The target is the replicative DNA helicase from Vibrio, possibly a single domain of it: MATETMMKRKRSRLPPHSLEAEVNLLSGLLYNQTAWPELSSQLHRTLFYGQLHREVFDALAALFTFHREVSFQMLSDELRKRDADAQYYQLQELERYQINAASVTRYAEIVIERYQQREAWFAEHEGY

The starting antibody Fv, numbered sequentially along each chain, is: VH: QVQLVQSGAEVKKPGASVKVSCKASGYTFTEYDINWMRQAPGQGLEWMGWIDPEDGMTTYADKFQGRVTFTLDTSISTAYMELSRLRSDDTAVYYCARFGGEEEGDAFAYWGQGTLVTVSS VL: DVVMTQSPLSLPVTLGQPASISCRSSQSLLDDDYDTQLHWYLQKPGQSPQLLIYLKNLRFSGVPDRFSGSGSGTDFTLKISRVEAEDVGVYYCMQNVDDPATFGQGTKLEIK

A model of the two together, with the target as the first chain:
């Protein structure tokens, strides 16, 4: 019903996304780096709704291309080189979470699902 | 800088009405809902409802339905909360608040300074 | 309505020591976007509430890293790793998964 939809918060009118799932996926890739070779073919920057999350993903992808192990400091340095906000406190939250490999896969599935729904949403809401 | 500046303290008698203003600056007024909360002295916070400046849609908490009205003057980026048939237990500090940006979810990131409304006979 | 229950309601703490505040909800705070709509606020004496933590564990801009959030389902915790004098005030958890938005009763943190 239009009334029910219009009663939702401002955020509910945004394209489908999950900021929590995006943060946990990125943290999981940093702290369970064996997940990268398993998931990387399914992941790309446009899966992420958060702009900072897109920059973090690009940095991780670049670092994993040339390094067997990636540290939080390496990620921070790469983001600074890309003129992204390396002092953003949410990057520090990424360091604090140590997500096991099974959980990383689950968050990847959520992020991909929200992305697919977001693409359908844009198709229905042309002009956004 | 996002800012919400509220009107000054009010003293009212029971049965009267009060209208509190909330002037927004530092962002596009029509892009974010304005929420209203209140806090009785020494008590916790209570949500009263919200108004969408884009289309004027309102939601009122059941407790206030029929006594509260939210309105707007978009030409001066201002939201108003009017509470009628005041009772002594309506004595509280009234706050307006706005959600954060796209990346902060439905958290109230920005608050007005509060408006004390005292209802006494 | 979703009931938010905080404990303790009064929390005297020695400067430099950790503090922990519990918040329990009467239902899951996971929304349709897979986000946990659980937020923490600090109201310092004489001030408006200020956002500390949003979406369970994400720190708002400018909030010191000694503040952290955790939890799942219906049980959530705010931790302060080392309490400072500026941390004095009343802490509120708040849910915004379902209208009306509801707050916990508050936890008054004070230096003993």
């Amino acid at each position: 019903m239009a009334t029910e939809t219009m009663m939702k918060r401002k955020r509910s009118r945004l394209p489908p996304h999950s900021l929590e799932a995006e943060v946990n996926l990125l943290s999981g890739l940093l702290y369970n780096q064996t997940a990268w070779p398993e998931l990387s073919s399914q992941l790309h920057r446009t899966l992420f709704y958060g702009q900072l999350h897109r920059e973090v993903f690009d940095a991780l992808a670049a670092l994993f291309t040339f390094h067997r192990e990636v540290s939080f400091q390496m990620l921070s340095d790469e983001l600074r080189k890309r003129d992204a906000d390396a002092q953003y406190y949410q990057l520090q939250e990424l360091e604090r979470y140590q997500i096991n490999a099974a959980s990383v896969t689950r968050y990847a599935e959520i992020v991909i699902e929200r992305y697919q729904q977001r693409e359908a949403w844009f198709a229905e809401h042309e002009g956004y | 800088q996002v800012q919400l500046v509220q009107s000054g303290a009010e003293v009212k008698k029971p049965g009267a009405s009060v209208k509190v203003s909330c002037k927004a600056s530092g962002y596009t007024f029509t892009e974010y809902d304005i929420n209203w909360m209140r806090q009785a002295p020494g008590q916790g916070l209570e949500w009263m409802g919200w108004i969408d400046p884009e289309d004027g849609m309102t939601t009122y908490a059941d407790k206030f339905q029929g006594r509260v009205t939210f309105t707007l003057d978009t030409s001066i980026s201002t939201a108003y909360m009017e509470l009628s048939r005041l009772r002594s237990d309506d004595t509280a500090v009234y706050y307006c608040a706005r959600f954060g940006g796209e990346e902060e979810g439905d958290a109230f990131a920005y608050w007005g300074q509060g408006t004390l409304v005292t209802v006494s006979s | 309505d979703v009931v938010m229950t905080q404990s303790p309601l009064s929390l005297p703490v020695t400067l430099g020591q950790p503090a922990s505040i519990s918040c329990r909800s009467s239902q899951s705070l996971l929304d349709d976007d897979y986000d946990t709509q659980l937020h923490w606020y600090l109201q310092k004496p004489g001030q408006s509430p200020q956002l500390l933590i949003y979406l369970k564990n994400l720190r708002f801009s400018g909030v010191p890293d000694r503040f952290s959030g955790s939890g799942s389902g219906t049980d959530f915790t705010l931790k302060i790793s080392r309490v400072e004098a500026e941390d004095v005030g009343v802490y509120y958890c708040m849910q915004n998964v379902d209208d009306p938005a509801t707050f916990g009763q508050g936890t008054k943190l004070e230096i003993k």

All structures and binding effects described here are computational predictions, not measurements.

The predicted verdict on light-chain L55N is reduced binding. In the starting design, this CDR-L2 leucine rests against target L19, whereas the asparagine variant cannot be placed on the target with confidence. A polar amide is probably a poorer partner for the target's aliphatic side chain. The starting design remains the parent sequence.

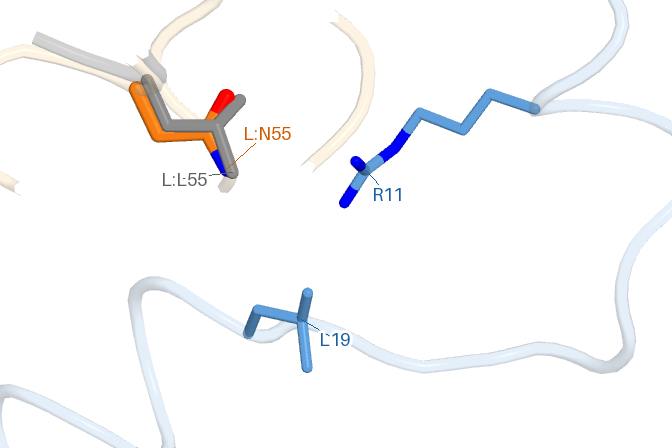
Light-chain L55N is shown with target R11 and L19, with the old side chain in gray, the new one in orange and target residues in blue. Only one of the repeated predictions is pictured each time, with dashes for its possible hydrogen bonds; the text follows the consensus of the predictions, so the two can differ.

The modeled effect of heavy-chain W50E and T59I with light-chain D35F, judged against the parent sequence, is a reduction in binding. Neither heavy-chain residue has a steady target contact in the parent, but light-chain D35 hydrogen-bonds to target S18 and the backbone of L19 and E20. Phenylalanine has no side-chain group to make these bonds, which may explain why no reliable complex emerges, although the replacements are not tested separately. None is kept.

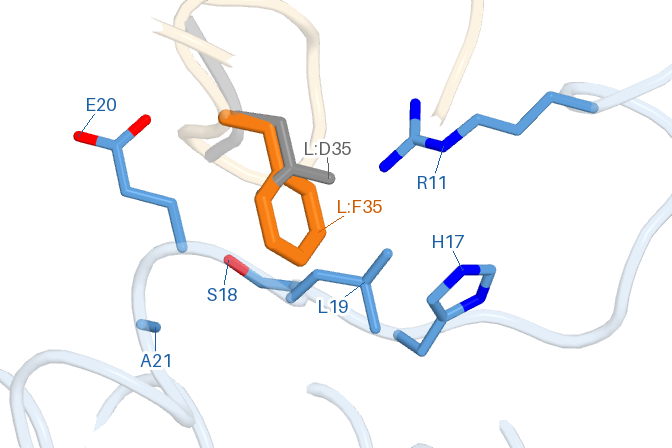
Light-chain D35F is overlaid on the parent pose beside target S18, L19 and E20.

Heavy-chain E102S likely favors complex formation, according to the prediction. The CDR-H3 glutamate both hydrogen-bonds to and lies against target Y49, and serine retains only the packing. The pose shifts, with heavy-chain F99 leaving target R9 and light-chain Y34 losing its contacts with target E113 and R114. These losses do not explain the gain, though a smaller, uncharged residue may let the loop settle more easily. E102S enters the parent sequence.

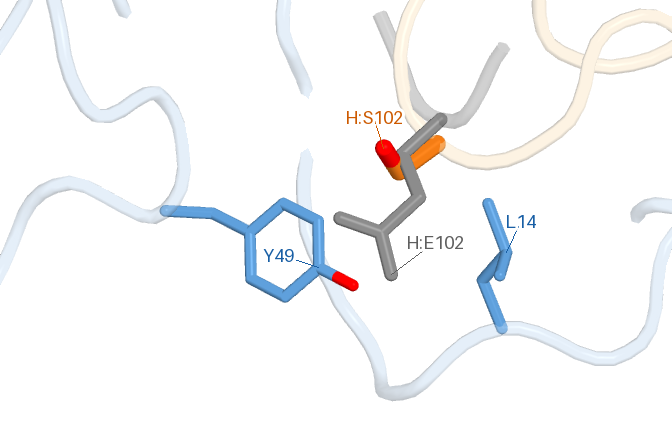
Heavy-chain E102S is shown with target L14 and Y49.

What is modeled next is light-chain D31L, and it appears to impair binding severely. This CDR-L1 aspartate pairs with target R11 in the starting design but has no persistent contact in the current parent, and the leucine variant has no well-defined pose. Direct contacts therefore leave the loss unexplained, though a negative charge may be useful near the target's basic loop. The aspartate stays.

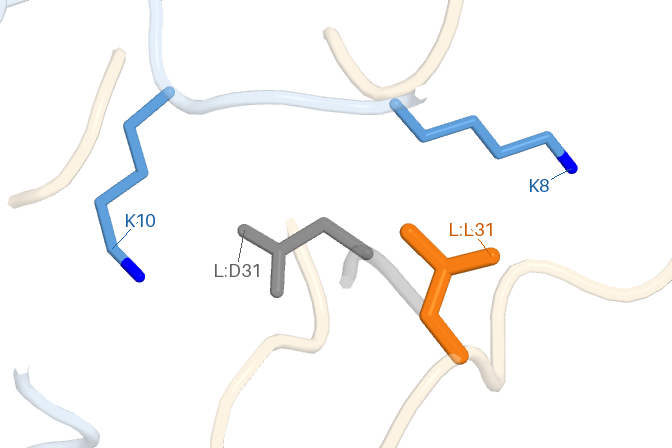
Light-chain D31L is overlaid on the parent pose near target K8 and K10.

The computed verdict on light-chain D31T, D35T and K56T is greatly reduced binding. In the parent, light-chain D35 hydrogen-bonds to the target's S18–E20 segment, K56 forms a salt bridge with target E20, and D31 has no steady partner. The variant's placement is uncertain. Threonine is short and neutral and cannot reproduce the lysine's ion pair, but any of the replacements could contribute. The parent sequence is unchanged.

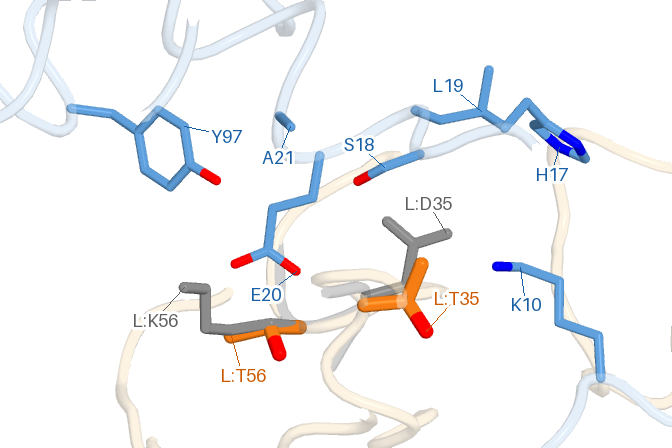
Light-chain D35T and K56T are overlaid on the parent pose with target S18, L19 and E20.

The predicted effect of heavy-chain D52T and E103R with light-chain L55G is a large reduction in binding. Heavy-chain D52 and E103 only graze target R13 and L19, respectively, while light-chain L55 packs against L19. No dependable pose is found for the variant. Glycine removes the packing side chain, and the heavy-chain replacements make the Fv more positive, which plausibly suits this arginine-rich site poorly. All three are discarded.

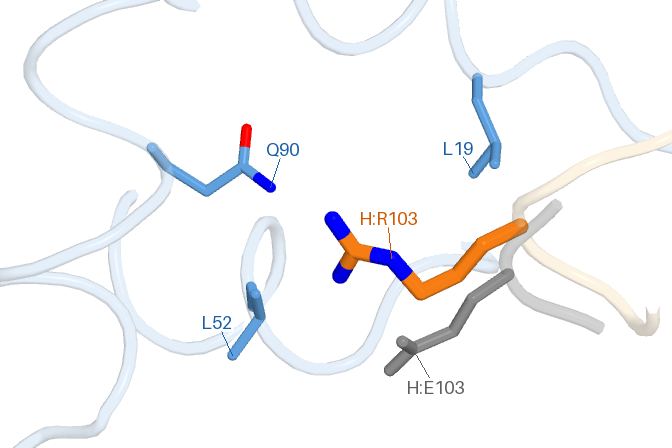
Heavy-chain E103R is shown with target L19, L52 and Q90.

In the model, heavy-chain S102I with light-chain T36I likely disfavors complex formation, and by a wide margin. In the parent, the serine touches target Y49, and the threonine hydrogen-bonds to target E20 through both backbone and side chain. The variant adopts no clear binding mode. Isoleucine lacks the hydroxyl that engages E20 and may also be too bulky beside Y49, but these possibilities cannot be separated. Neither replacement is retained.

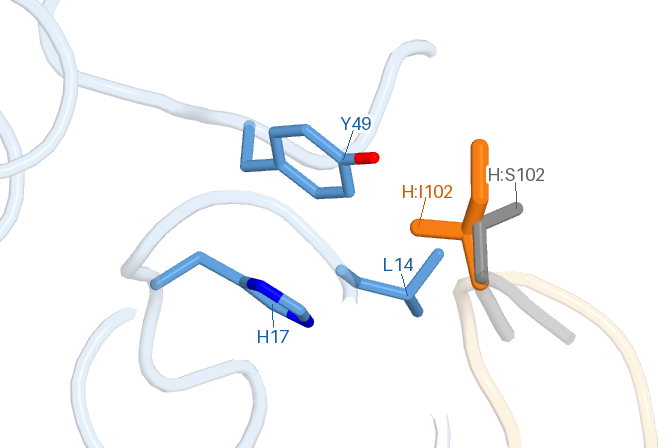
Heavy-chain S102I is overlaid on the parent pose with target L14, H17 and Y49.

The next variant modeled combines heavy-chain D106E with light-chain D33R, and it appears to impair binding strongly. Heavy-chain D106 lies against target R11, while light-chain D33 forms a salt bridge with target R114 and a backbone hydrogen bond to S18. Arginine would face R114 with a like charge, a reasonable but unisolated cause for the lack of a credible complex. The parent sequence stands.

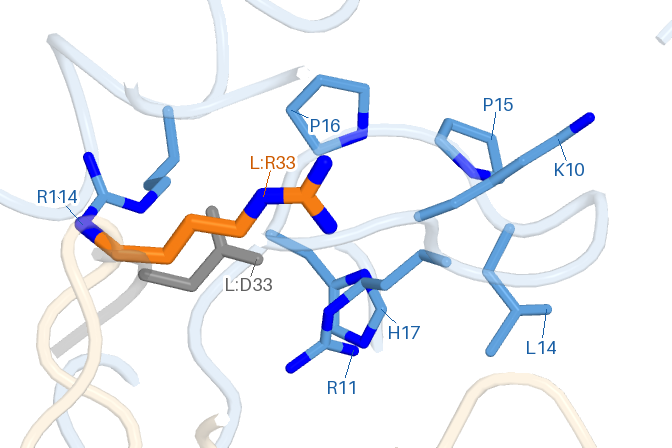
Light-chain D33R is shown with target P16, H17 and R114.

For heavy-chain F99Y and G105T with light-chain D33E, the predicted verdict is sharply reduced binding. Of these positions, only light-chain 33 steadily engages the target in the parent, at S18 and R114, and the new contacts cannot be assigned reliably. Glutamate preserves the charge, so its extra length may be at fault, as may the added bulk in CDR-H3. The variant is set aside.

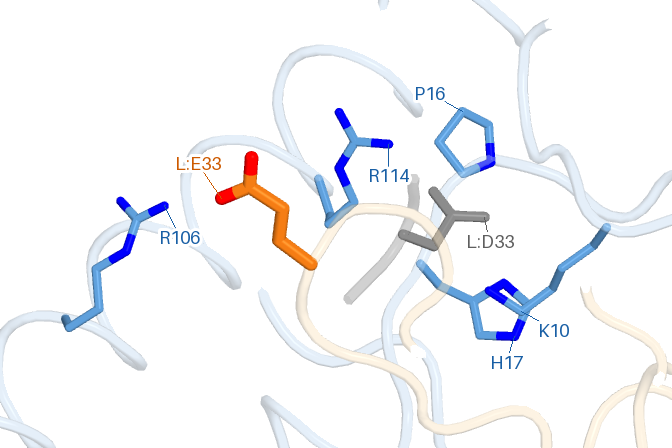
Light-chain D33E is overlaid on the parent pose with target P16, H17 and R114.

The computed effect of heavy-chain F99Y with light-chain D31A, relative to the parent sequence, is a large reduction in binding. Neither original residue holds a steady contact, and the variant has no trustworthy pose, so the contacts offer no explanation. Leucine, threonine and alanine at light-chain 31 all occur in much poorer variants, suggesting an indirect role for the aspartate. Both original residues stay.

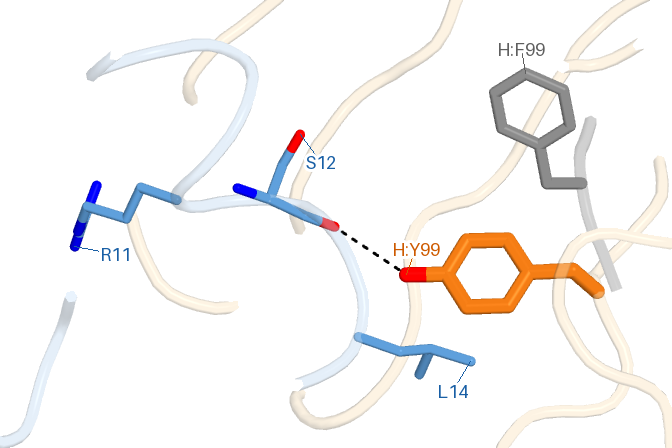
Heavy-chain F99Y is shown with target R11, S12 and L14.

Heavy-chain D106W with light-chain D33N and D35N is predicted to favor complex formation strongly. Tryptophan extends the packing at heavy-chain 106 from target R11 to M7 and K10 as well. Light-chain N33 exchanges the salt bridge with target R114 for a hydrogen bond, keeps its backbone bond to S18, bonds to the backbone of H17, and packs against H17 and R114. Light-chain N35 preserves the aspartate's hydrogen bonds without placing a negative charge beside target E20, which probably relieves repulsion.

The pose also shifts: heavy-chain D33 pairs with target K10, heavy-chain W50 meets target M6 and M7, and light-chain L55 leaves target L19. No single replacement can be credited, and all three enter the parent sequence.

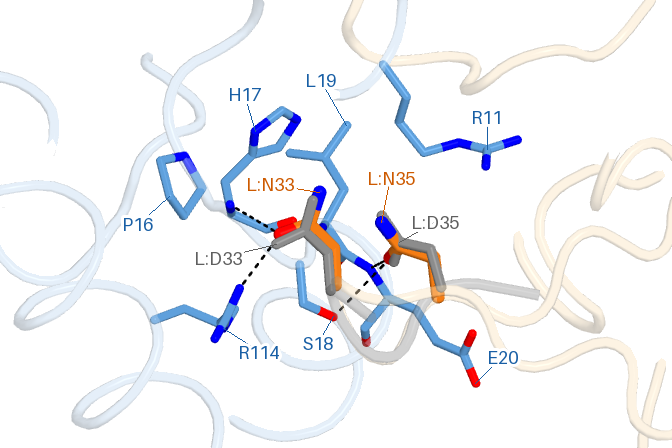
Light-chain D35N and D33N are shown with target H17, S18, L19, E20 and R114.

What is modeled in this case is light-chain N57S, and it appears to impair binding. The asparagine hydrogen-bonds to target N24, whereas serine makes no lasting contact, presumably because it is too short. Elsewhere, light-chain D98 loses target T5 and K8, while heavy-chain S102 and light-chain L55 regain their packing against target Y49 and L19, respectively. The asparagine is retained.

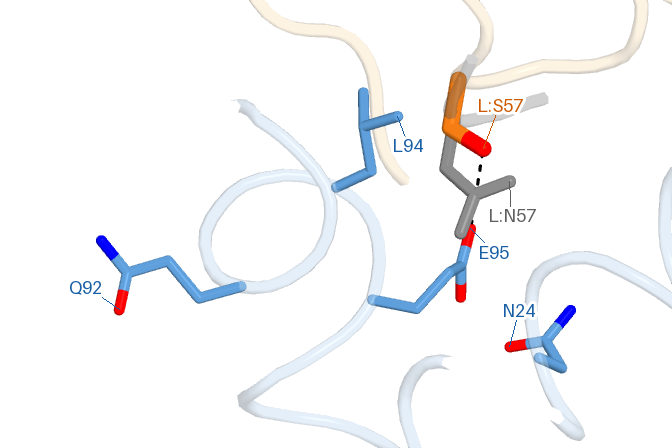
Light-chain N57S is shown with target N24, Q92, L94 and E95.

The predicted verdict on heavy-chain W106D with light-chain L58F is improved binding. Leucine at light-chain 58 reaches only target V23, while phenylalanine covers L19, E20, V23 and Q90, suggesting that the ring fills this helical surface better. The restored heavy-chain aspartate touches target S12 in place of the tryptophan's M7, K10 and R11.

In the shifted pose, heavy-chain S102 gains a backbone hydrogen bond to target Y49, and heavy-chain E103 settles against Y49 and G50. Heavy-chain D33 loses its salt bridge with target K10, and heavy-chain W50 leaves M6 and M7. The gain belongs to the two replacements jointly, and both pass into the parent sequence.

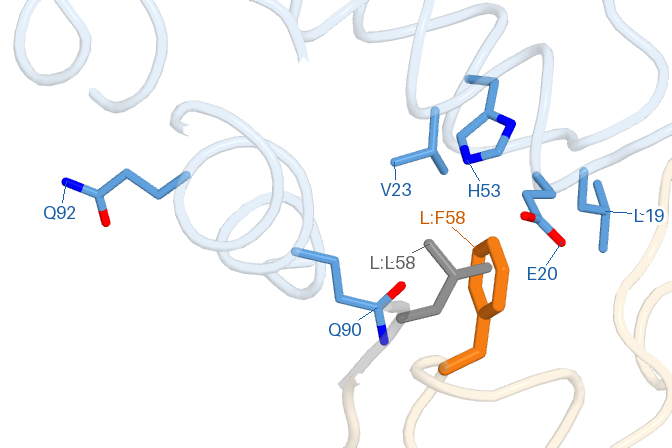
Light-chain L58F is shown with target L19, E20, V23 and Q90.

The modeled effect of heavy-chain D33Y and E54S with light-chain F58H is a steep reduction in binding. In the parent, heavy-chain D33 just brushes target R11 and R13, heavy-chain E54 forms a salt bridge with R13, and light-chain F58 covers the patch around target V23. The variant cannot be positioned reliably. It removes two acids near the basic loop and substitutes a smaller, more polar ring, and either change could be costly. It is not carried forward.

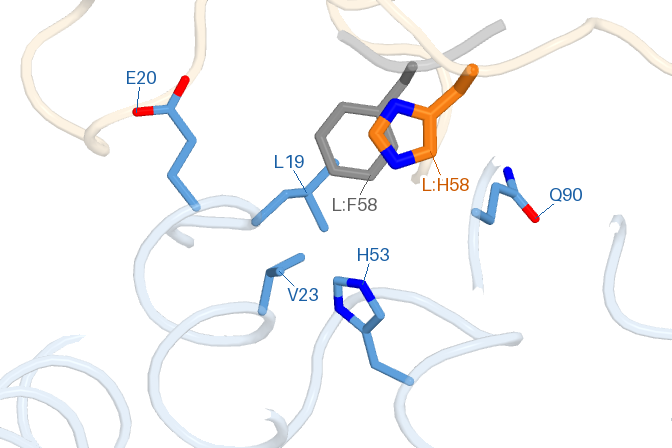
Light-chain F58H is shown with target L19, E20, V23 and Q90.

Heavy-chain D52S and F99E with light-chain R59W likely disfavor complex formation in the model. Serine loses the aspartate's salt bridges with target R9 and R13, and the glutamate pairs with R13 where phenylalanine had packed against R11. Tryptophan keeps the arginine's contact with target Y89 and adds E93. As the pose moves, light-chain N33 gains a hydrogen bond to target R114, but heavy-chain E54 loses its bridge to R13. The new contacts apparently fail to compensate for the lost CDR-H2 ion pairs, and the parent sequence is kept.

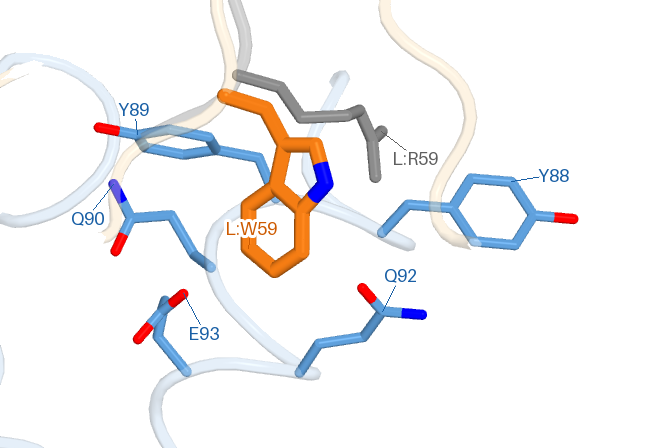
Light-chain R59W is shown with target Y89, Q90 and E93.

When light-chain Y34E and F58H are modeled together, they appear to impair binding severely. Light-chain Y34 lies against target E20, A21, Y107 and I110 and bonds through its backbone to S18, while F58 covers the neighboring surface around target L19 and V23. No convincing pose remains. Glutamate would give up the aromatic packing and bring a negative charge near target E20, and histidine may compound the loss. Neither replacement is adopted.

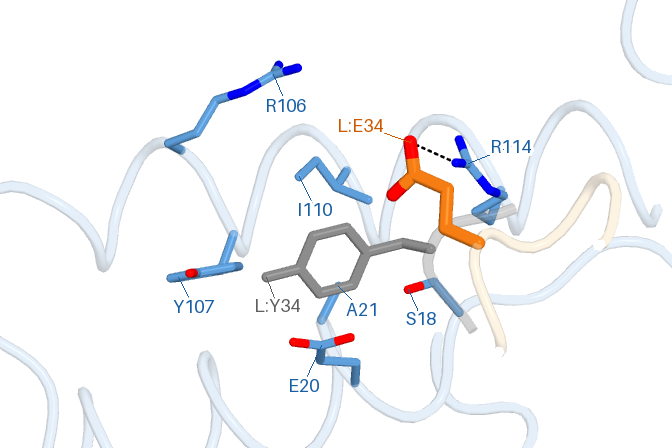
Light-chain Y34E is shown with target S18, E20, A21, Y107 and I110.

The computed verdict on heavy-chain D33E, W50L and F108Q is greatly reduced binding. Heavy-chain W50 packs against target R9 and R11, whereas leucine only skims K10. Glutamate at heavy-chain 33 stays as marginally engaged as the aspartate, and glutamine at 108 loses a faint contact with target R11. Heavy-chain D52 gains a salt bridge with R11 and light-chain N33 gains hydrogen bonds to target S18 and R114, while light-chain Y34 loses its packing against E20. Removing a broad aromatic face from the arginines is a plausible cause, though it is not isolated. The parent sequence is retained.

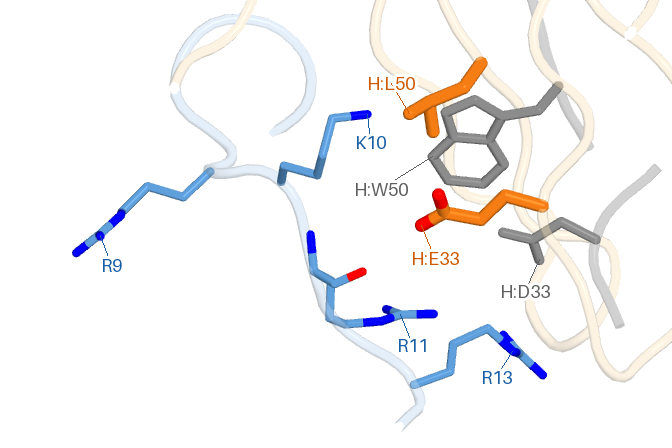
Heavy-chain D33E and W50L are shown with target R9, K10, R11 and R13.

The best design of the series carries heavy-chain E102S and light-chain D33N, D35N and L58F, with heavy-chain 106 back at aspartate. It is predicted to bind far better than the starting design, through a confidently modeled interface.

Its sequence is: VH: QVQLVQSGAEVKKPGASVKVSCKASGYTFTEYDINWMRQAPGQGLEWMGWIDPEDGMTTYADKFQGRVTFTLDTSISTAYMELSRLRSDDTAVYYCARFGGSEEGDAFAYWGQGTLVTVSS VL: DVVMTQSPLSLPVTLGQPASISCRSSQSLLDDNYNTQLHWYLQKPGQSPQLLIYLKNFRFSGVPDRFSGSGSGTDFTLKISRVEAEDVGVYYCMQNVDDPATFGQGTKLEIK

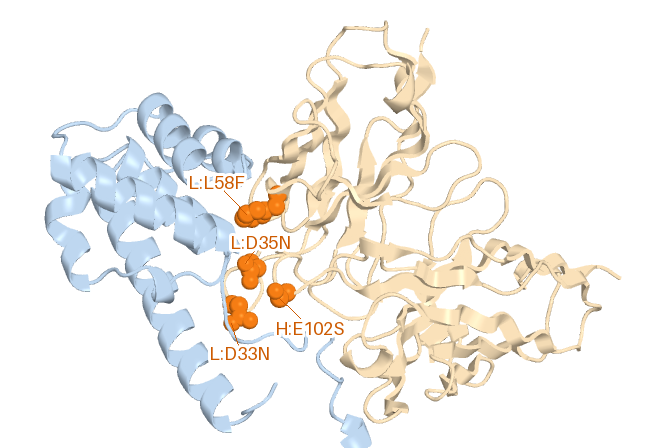
The final complex is shown with the target in pale blue, the Fv in pale orange and the side chains that differ from the start as orange spheres.

At the target's basic loop, the predictions favor acidic and aromatic partners. Heavy-chain D52, E54 and D55 together form salt bridges with target R9 and R13. Target R11 lies against heavy-chain W47, W50 and F99, hydrogen-bonds to heavy-chain N35 and light-chain N96, and pairs with light-chain D99. At target Y49–Q51, the preferred arrangement is a small serine at heavy-chain 102 followed by E103.

Around target H17–E20 and R114, the predictions favor neutral amides at light-chain 33 and 35, a preference seen only in combination. Target E20 is served by the hydroxyl of light-chain T36 and the positive charge of K56. Aromatic rings suit light-chain 34, against target A21, Y107 and I110, and light-chain 58, against target L19, V23 and Q90.

Single replacements argue against light-chain D31L, L55N and N57S, even though these positions are not among the final design's steady contacts. With less certainty, the combined variants argue against removing acids from CDR-H2, shrinking heavy-chain W50, stripping target E20 of its polar partners, or placing arginine or glutamate at light-chain 33, glutamate at 34, phenylalanine or threonine at 35, or histidine at 58.